A short strand flanked by charged residues poses a mixed chemical problem: a binder has to satisfy backbone hydrogen bonds, cover exposed valines and negotiate acids and bases lying close together. The site here belonged to an NAD(P)-binding domain-containing protein from Clupeocephala, and the binder was a nanobody. All structures and binding outcomes below came from computation, not measurement.

Target sequence: MSDSIKNVAIFGATGMTGLATLPIAVAAGYNVTVLVRDPAKLPDDHKASRVVVGDVLKKDDVKKTLEGQDAVIIILGTRNDLT

Starting nanobody: EVQLLESGGGLVQPGGSLRLSCAASGRTDSIYTMGWFRQAPGKGREFVATIDRSGKRIYYGDSVKGRFTISRDNSKNTAYLQMNSLRAEDTAVYYCAAGNTYDKKDGPEKGYDYWGQGTQVTVSS

Structure prediction before any mutation:
């Protein structure tokens, strides 16, 4: 099946779900862009193609993150609170 | 609201060395990537070097690889460019740049929001 999606943005990449999703998206062959407040929370060996350091509440940071993207993954507001 | 101040430019003989500094002030928490660009008279702006906040993502332009070294001191919000084995073609105004994005796919000038006024480097035989 042919798929023209190549560039993917992820919001919430440093949350529990986001940290699991980022390597899967990279392994699937996408060029992944992430918006993060603290890039130190990304693993040192992460393979994101682009990192935007900023805040989802700031329009300019969101705009930079979305520039040139074919698809968006939104993983915001999730906490690792299972019990 | 970030200000970048370059220093260390000057006149140097071929084969010589200079060290440029770029001090950032203001809202430095919005700075992740720092880099250097240069522009010779009548030419376009050329990428020289970039370094991220971690110091682990460092890239150089092909014309300066092996001769120039970028570093940064985050406690001083300052980036440095050590320029060795200088040649006449290195003569240019050197600009410091800073921003909150890092990658090299879209060209070296994208992702830099703040620019210094430049410092002149002249390599003259």

Residues were numbered sequentially along each chain, without an antibody numbering scheme. In the starting model, CDR3 lay along the target's strand, with the backbones of binder Asn100 and Tyr102 hydrogen-bonded to target Val53 and Val51. Binder Asp103 and Asp113 formed salt bridges with target Arg50 and Lys64. In CDR2, Lys56 and Arg57 reached Asp44 and His46 in a target loop, while Tyr32 in CDR1 rested against target Pro39 and Val53. Mutated residues always belong to the binder.

Phenylalanine in place of Tyr32, with threonine in place of Asn100, rendered the binder less potent in prediction. The mutant had no reliable placement on the target. Asn100 had hydrogen-bonded to target Asp61, Lys64 and the Val53 backbone, which shorter threonine might struggle to reach, but the loss of the Tyr32 hydroxyl could also have mattered.

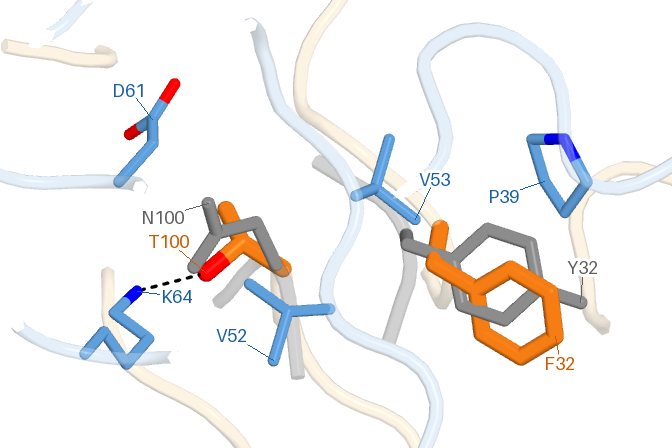
Threonine in place of Asn100 and phenylalanine in place of Tyr32 near target Pro39, Val53, Asp61 and Lys64, with old side chains gray, new ones orange and target residues blue. The close-ups each come from a single predicted structure, whose polar contacts are dashed; the discussion ignores those that don't recur across predictions.

The next mutant carried leucine in place of both Asn100 and Asp103. Predicted verdict: a loss. No dependable complex emerged. Leucine can neither make asparagine's side-chain hydrogen bonds nor pair with target Arg50 as Asp103 had, so either mutation could have been responsible.

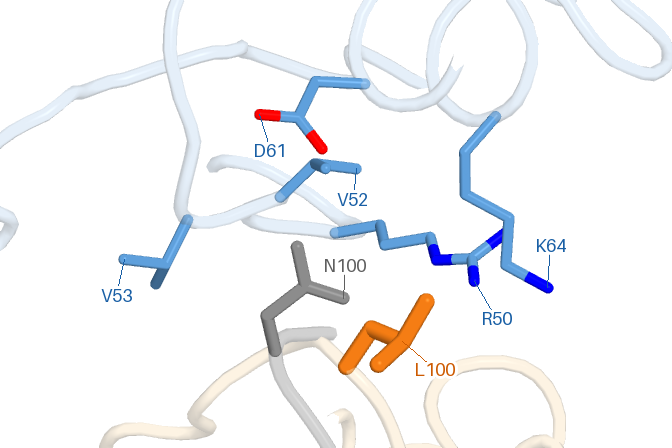
Leucine in place of Asn100, near target Val53, Asp61 and Lys64.

Proline in place of Arg53 and methionine in place of Tyr102, set against the best design so far, left the predicted advantage with the existing design. The mutant's position was uncertain. Binder Arg53 had made no lasting contact, and Tyr102 had bound target Val51 through its backbone, so the contacts offered no clear explanation.

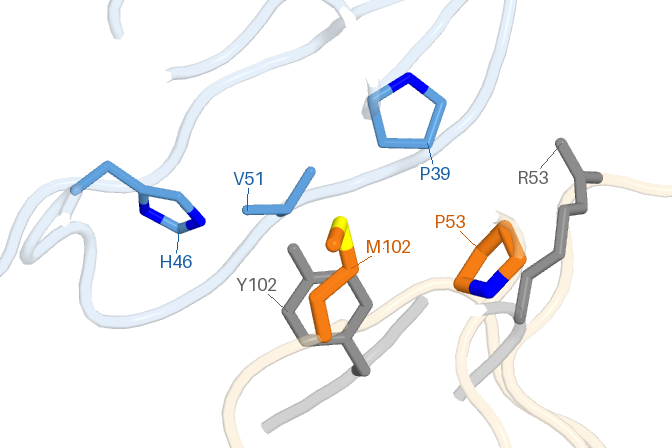
Methionine in place of Tyr102 and proline in place of Arg53, with target Pro39, His46 and Val51.

With glutamine in place of Asp113, predicted engagement with the target faded. The model no longer settled on a binding arrangement. This lone CDR3 mutation removed the charge paired with target Lys64, suggesting that a neutral amide was a poor substitute for the salt bridge.

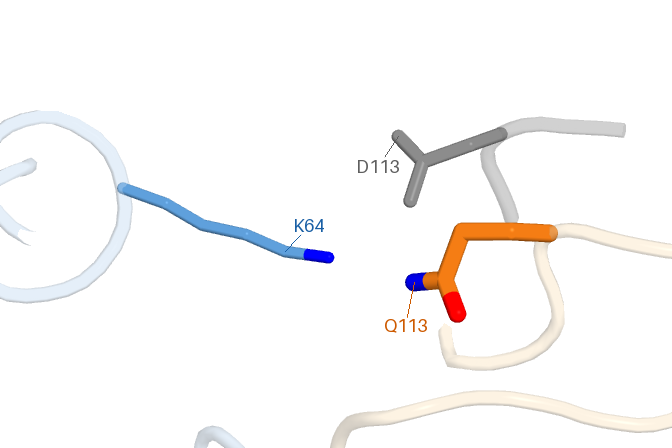
Glutamine in place of Asp113, beside target Lys64.

Alanine in place of Arg27, with arginine in place of Asn100, left the binder about as potent in prediction, and the starting design was retained. Position 27 made no consistent contact either way. Arg100 kept the hydrogen bonds to the target's Val53 backbone and formed a salt bridge with Asp61, but lost the bond to Lys64. The binder shifted, bringing its Tyr32 to target His46 and Val51 and its Arg53 to target Pro39, which may have offset that loss.

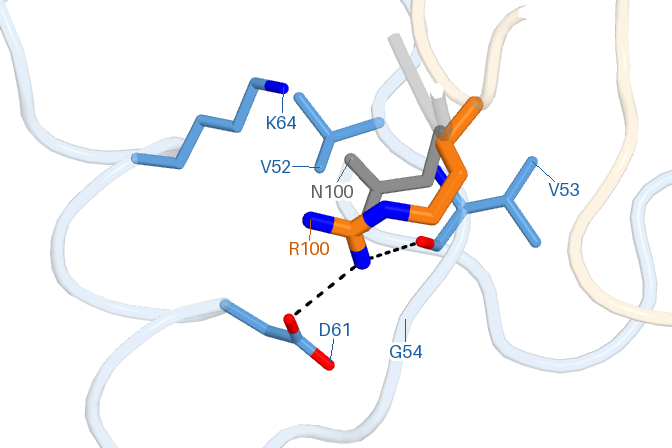
Arginine in place of Asn100, near target Val53, Asp61 and Lys64.

Lysine in place of Tyr32 was assessed with glutamate in place of Asp106. Predicted verdict: a loss. The mutant could not be placed with confidence. Asp106 had no regular partner, whereas the Tyr32 ring had covered target Pro39 and Val53. A charged chain plausibly suited that nonpolar patch less well, though the mutations were not separated.

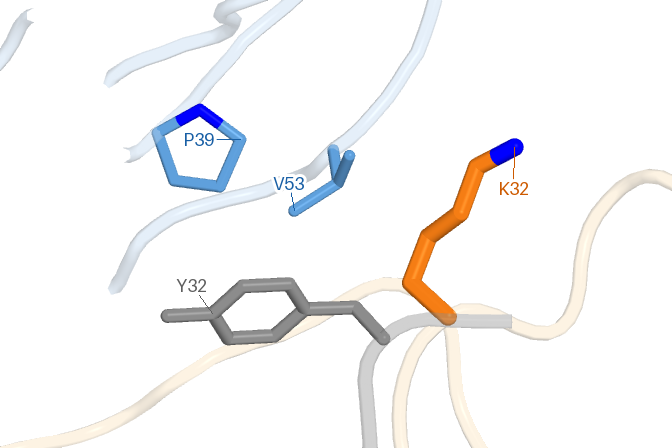
Lysine in place of Tyr32, beside target Pro39 and Val53.

Glycine in place of Lys104 and arginine in place of Lys110 gave the mutant a large predicted advantage, making it the best design so far. Neither lysine had held a steady contact. Gly104 now made a backbone hydrogen bond with target Ser49, extending the pairing along the strand, and Arg110 formed a salt bridge with target Glu67 despite lying near the positive Arg50. Binder Tyr32, Arg57 and Thr101 also gained contacts with target Val51, the His46 backbone and Val52, respectively. Either mutation, or both, could have driven the gain.

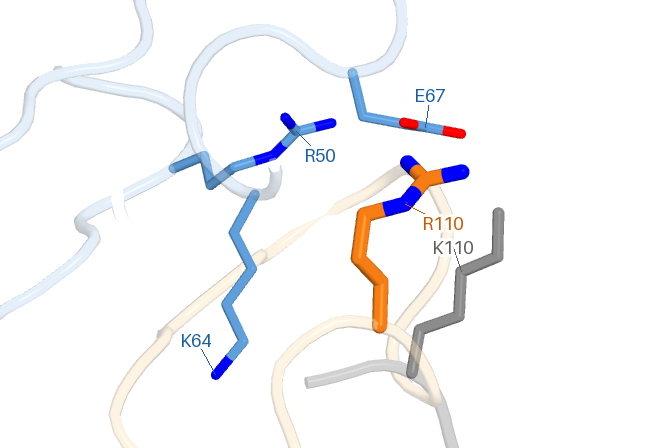
Arginine in place of Lys110, among target Arg50, Lys64 and Glu67.

With arginine in place of Lys56 and tryptophan in place of Gly104, predicted engagement faded sharply. No trustworthy complex remained. Arginine preserved the charge that had paired with target Asp44, whereas tryptophan put a large ring where glycine had approached target Ser49. Crowding at 104 was a reasonable but unproven explanation.

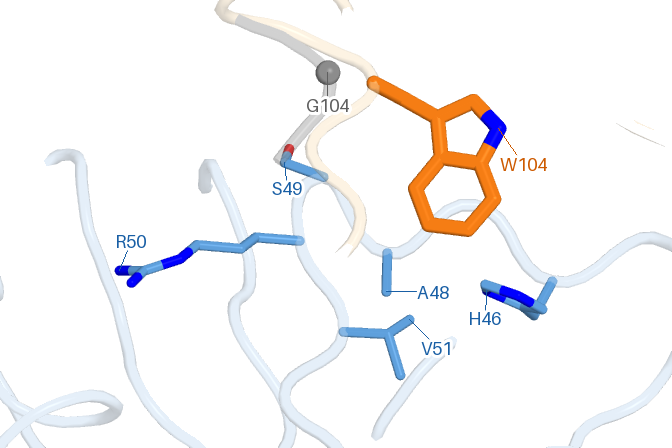
Tryptophan in place of Gly104, near target His46, Ser49, Arg50 and Val51.

Serine in place of Arg57, with asparagine in place of Asp113, rendered the binder far less potent in prediction. Its placement became unreliable. Serine was probably too short to reproduce arginine's hydrogen bonds to target Asp44 and His46, and asparagine lacked the charge for the salt bridge to target Lys64.

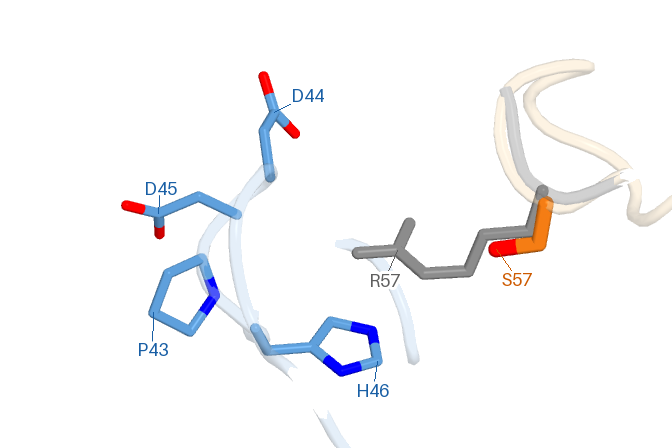
Serine in place of Arg57 near target Asp44 and His46, with the mutant laid onto the earlier design's pose.

Valine in place of Thr101 was assessed alone. Predicted verdict: a gain, and the mutation was carried forward. Threonine had rested against target Arg50 and Val52; valine kept both contacts and added Lys64. Exchanging a hydroxyl for a methyl group preserved the branched shape and probably suited a surface formed by valine and the hydrocarbon stems of two basic residues.

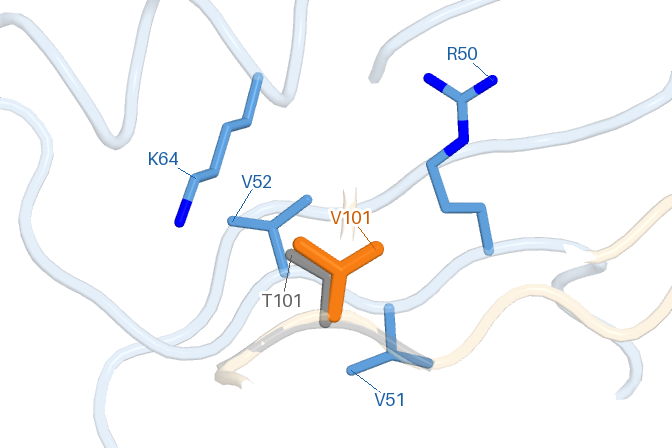
Valine in place of Thr101, against target Arg50, Val52 and Lys64.

Aspartate in place of Tyr102, compared with the best design so far, left a large predicted advantage with the existing design. The backbone bond to target Val51 survived, but the binder moved and its Arg57 lost hydrogen bonds to target His46 and the Asp44 backbone. The tyrosine side chain may therefore have helped position the binder, even though its steady contact was through the backbone.

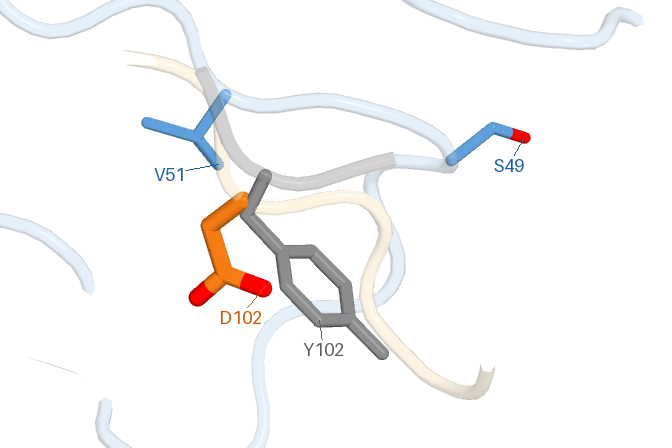
Aspartate in place of Tyr102, near target Ser49 and Val51.

With methionine in place of Asn100, predicted engagement fell steeply. The model found no convincing way to seat the mutant. Methionine could not reproduce the amide's hydrogen bonds to target Asp61, Lys64 and the Val53 backbone. Together with the tolerated arginine mutant, this suggested a need for hydrogen-bonding groups with enough reach.

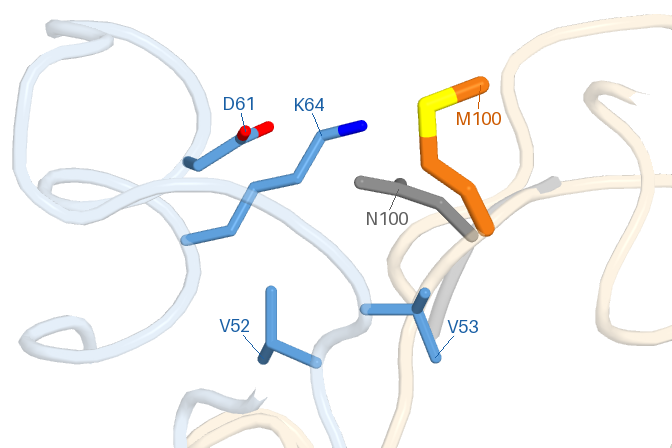
Methionine in place of Asn100 near target Val53, Asp61 and Lys64, with the mutant laid onto the earlier design's pose.

Asparagine in place of Tyr102, with threonine in place of Asp103, made the binder much less potent in prediction. No well-defined complex formed. The pair removed both the ring at the position facing target Val51 and the charge paired with target Arg50, and their costs could not be told apart.

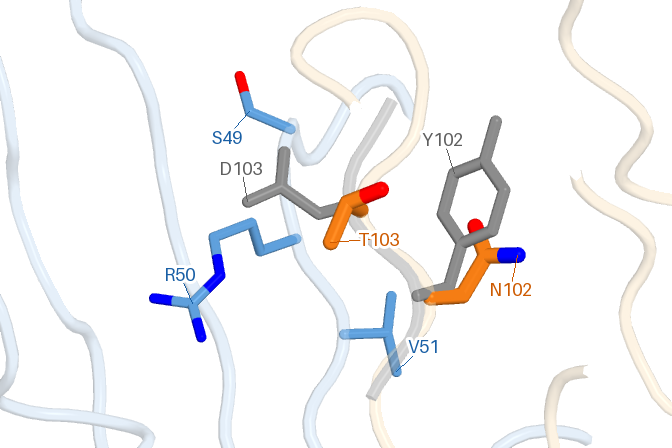
Asparagine in place of Tyr102 and threonine in place of Asp103, along target Ser49, Arg50 and Val51.

Tyrosine in place of Gly111 came next. Predicted verdict: a gain, giving a new best design so far. Glycine had made no lasting contact, whereas tyrosine lay against target Lys64 and hydrogen-bonded to Glu67. A ring with a polar tip seemed well suited to covering the lysine's stem while reaching the nearby acid.

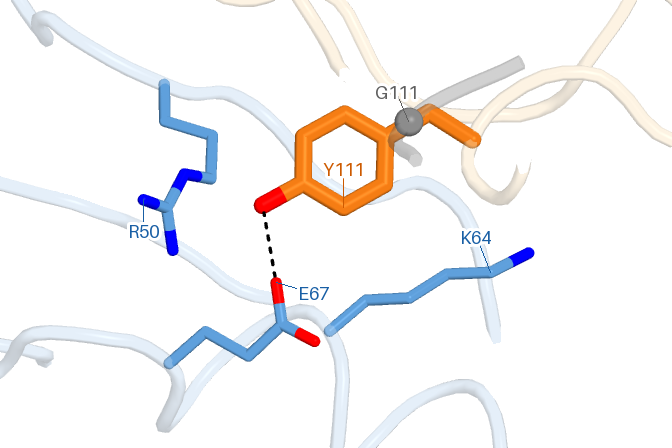
Tyrosine in place of Gly111, near target Arg50, Lys64 and Glu67.

Arginine in place of Tyr102 left the best design so far with a wide predicted advantage. Arginine kept the backbone bond to target Val51 and added a hydrogen bond to His46. However, binder Asp103 lost its salt bridge to target Arg50, Tyr111 its bond to Glu67, and Arg57 its bond to the His46 backbone. Tyr111 now touched target Arg50, and Arg110 lay near that like charge. One new bond apparently could not repay the wider disruption.

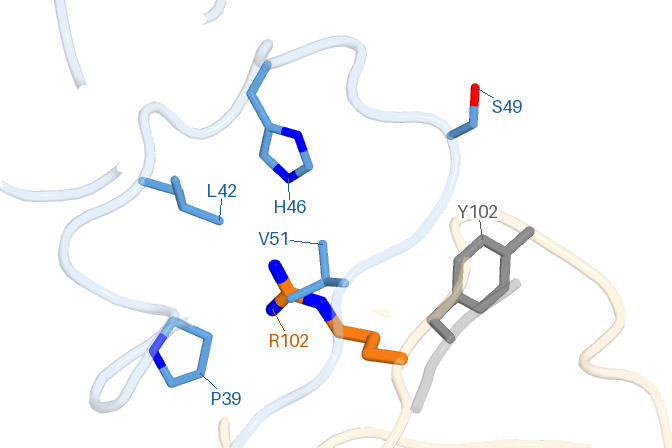
Arginine in place of Tyr102, near target Pro39, His46 and Val51.

With arginine in place of Asp103 and aspartate in place of Tyr111, predicted engagement weakened. Arg103 put a positive charge beside target Arg50. Asp111 took over the salt bridge to that residue but gave up tyrosine's contacts with Lys64 and Glu67. Binder Tyr102 gained contact with target Val51 and Val53, while Tyr32 lost Val51 and Arg57 lost its bonds to the target loop's backbone. Relocating the salt bridge did not appear to compensate.

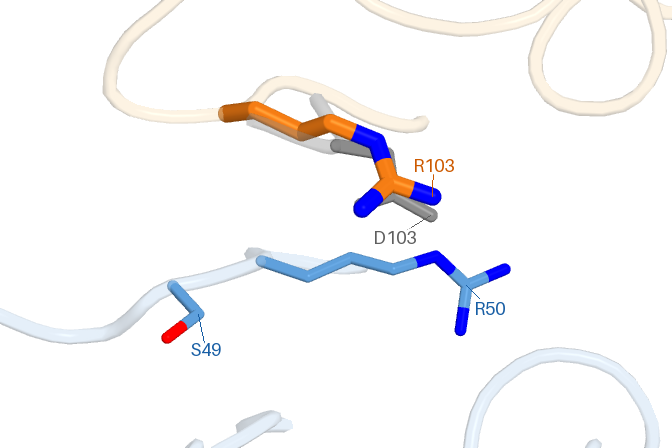
Arginine in place of Asp103, near target Ser49 and Arg50.

Alanine in place of Thr33, with tyrosine in place of Arg57, rendered the binder more potent in prediction, and both were kept. Position 33 had no steady contact before or after. Tyr57 hydrogen-bonded to the backbone of target Asp44, His46 and Lys47 and lay against the last two, extending arginine's coverage to Lys47. Binder Lys105 also came to rest against target Asn31. The contacts pointed toward tyrosine, but an indirect contribution from alanine remained possible.

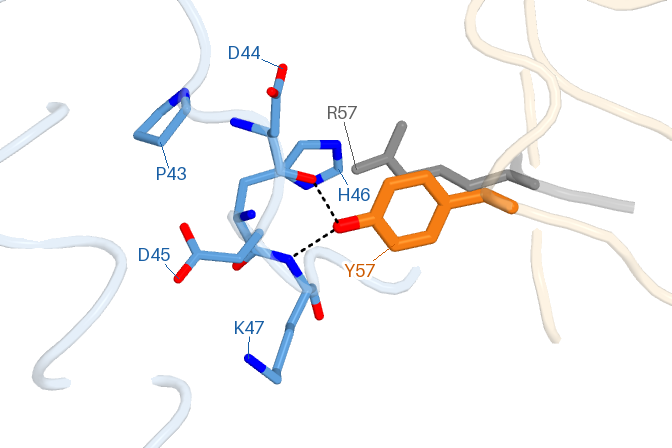
Tyrosine in place of Arg57, along target Asp44, His46 and Lys47.

Tryptophan in place of Asn100 was assessed with asparagine in place of Lys105. Predicted verdict: a loss. Trp100 kept the backbone pairing and leaned on target Val53, but lost asparagine's other hydrogen bonds, including those to Asp61 and Lys64. Asn105 left target Asn31 and only grazed Ser49, while binder Val101 lost contact with target Lys64. The result fitted a polar preference at 100 without isolating it.

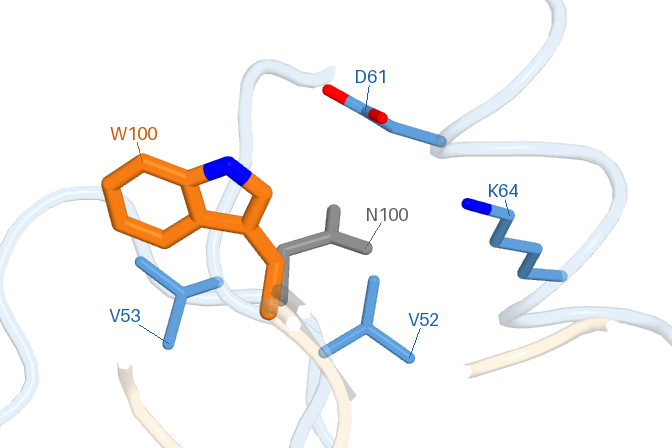
Tryptophan in place of Asn100, near target Val53, Asp61 and Lys64.

The best design overall carried Ala33, Tyr57, Val101, Gly104, Arg110 and Tyr111. Its interface was modelled with confidence, and its predicted binding was far better than that of the starting nanobody.

Final nanobody: EVQLLESGGGLVQPGGSLRLSCAASGRTDSIYAMGWFRQAPGKGREFVATIDRSGKYIYYGDSVKGRFTISRDNSKNTAYLQMNSLRAEDTAVYYCAAGNVYDGKDGPERYYDYWGQGTQVTVSS

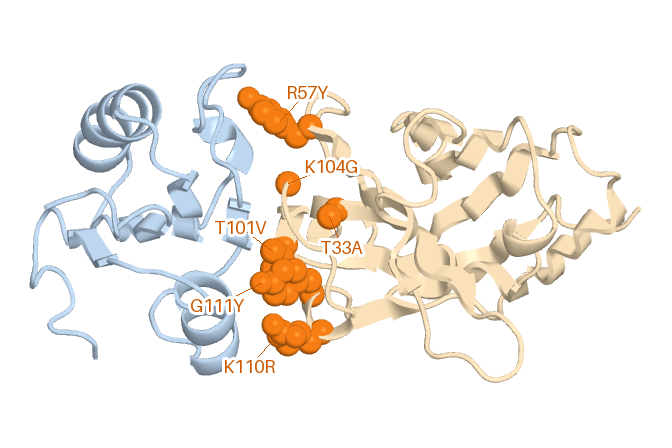
The whole final complex, with the target pale blue, the binder pale orange and side chains that differ from the start as orange spheres.

The predictions favored a CDR3 whose backbone paired with target Val53, Val51 and Ser49 through binder positions 100, 102 and 104. Along that stretch they preferred a hydrogen-bonding side chain at 100, small hydrophobic valine at 101, tyrosine at 102, an acid at 103 facing target Arg50, and glycine at 104. Around it, they favored arginine at 110 and tyrosine at 111 toward target Glu67 and Lys64, tyrosine at 32 over Pro39 and the strand's valines, and tyrosine at 57 against the loop from Asp44 to Lys47. Support for the choices at 32, 57, 103, 104 and 110 came only from paired mutations.

The predictions disfavored nonpolar side chains at 100, every replacement tried for Tyr102, and mutants with bulk at 104 or without the acid at 103. Neutralizing Asp113 also fared poorly, although its salt bridge was not among the final design's steady contacts. Overall, the modelled gains came from adding contacts around the paired strand while preserving its hydrogen bonds.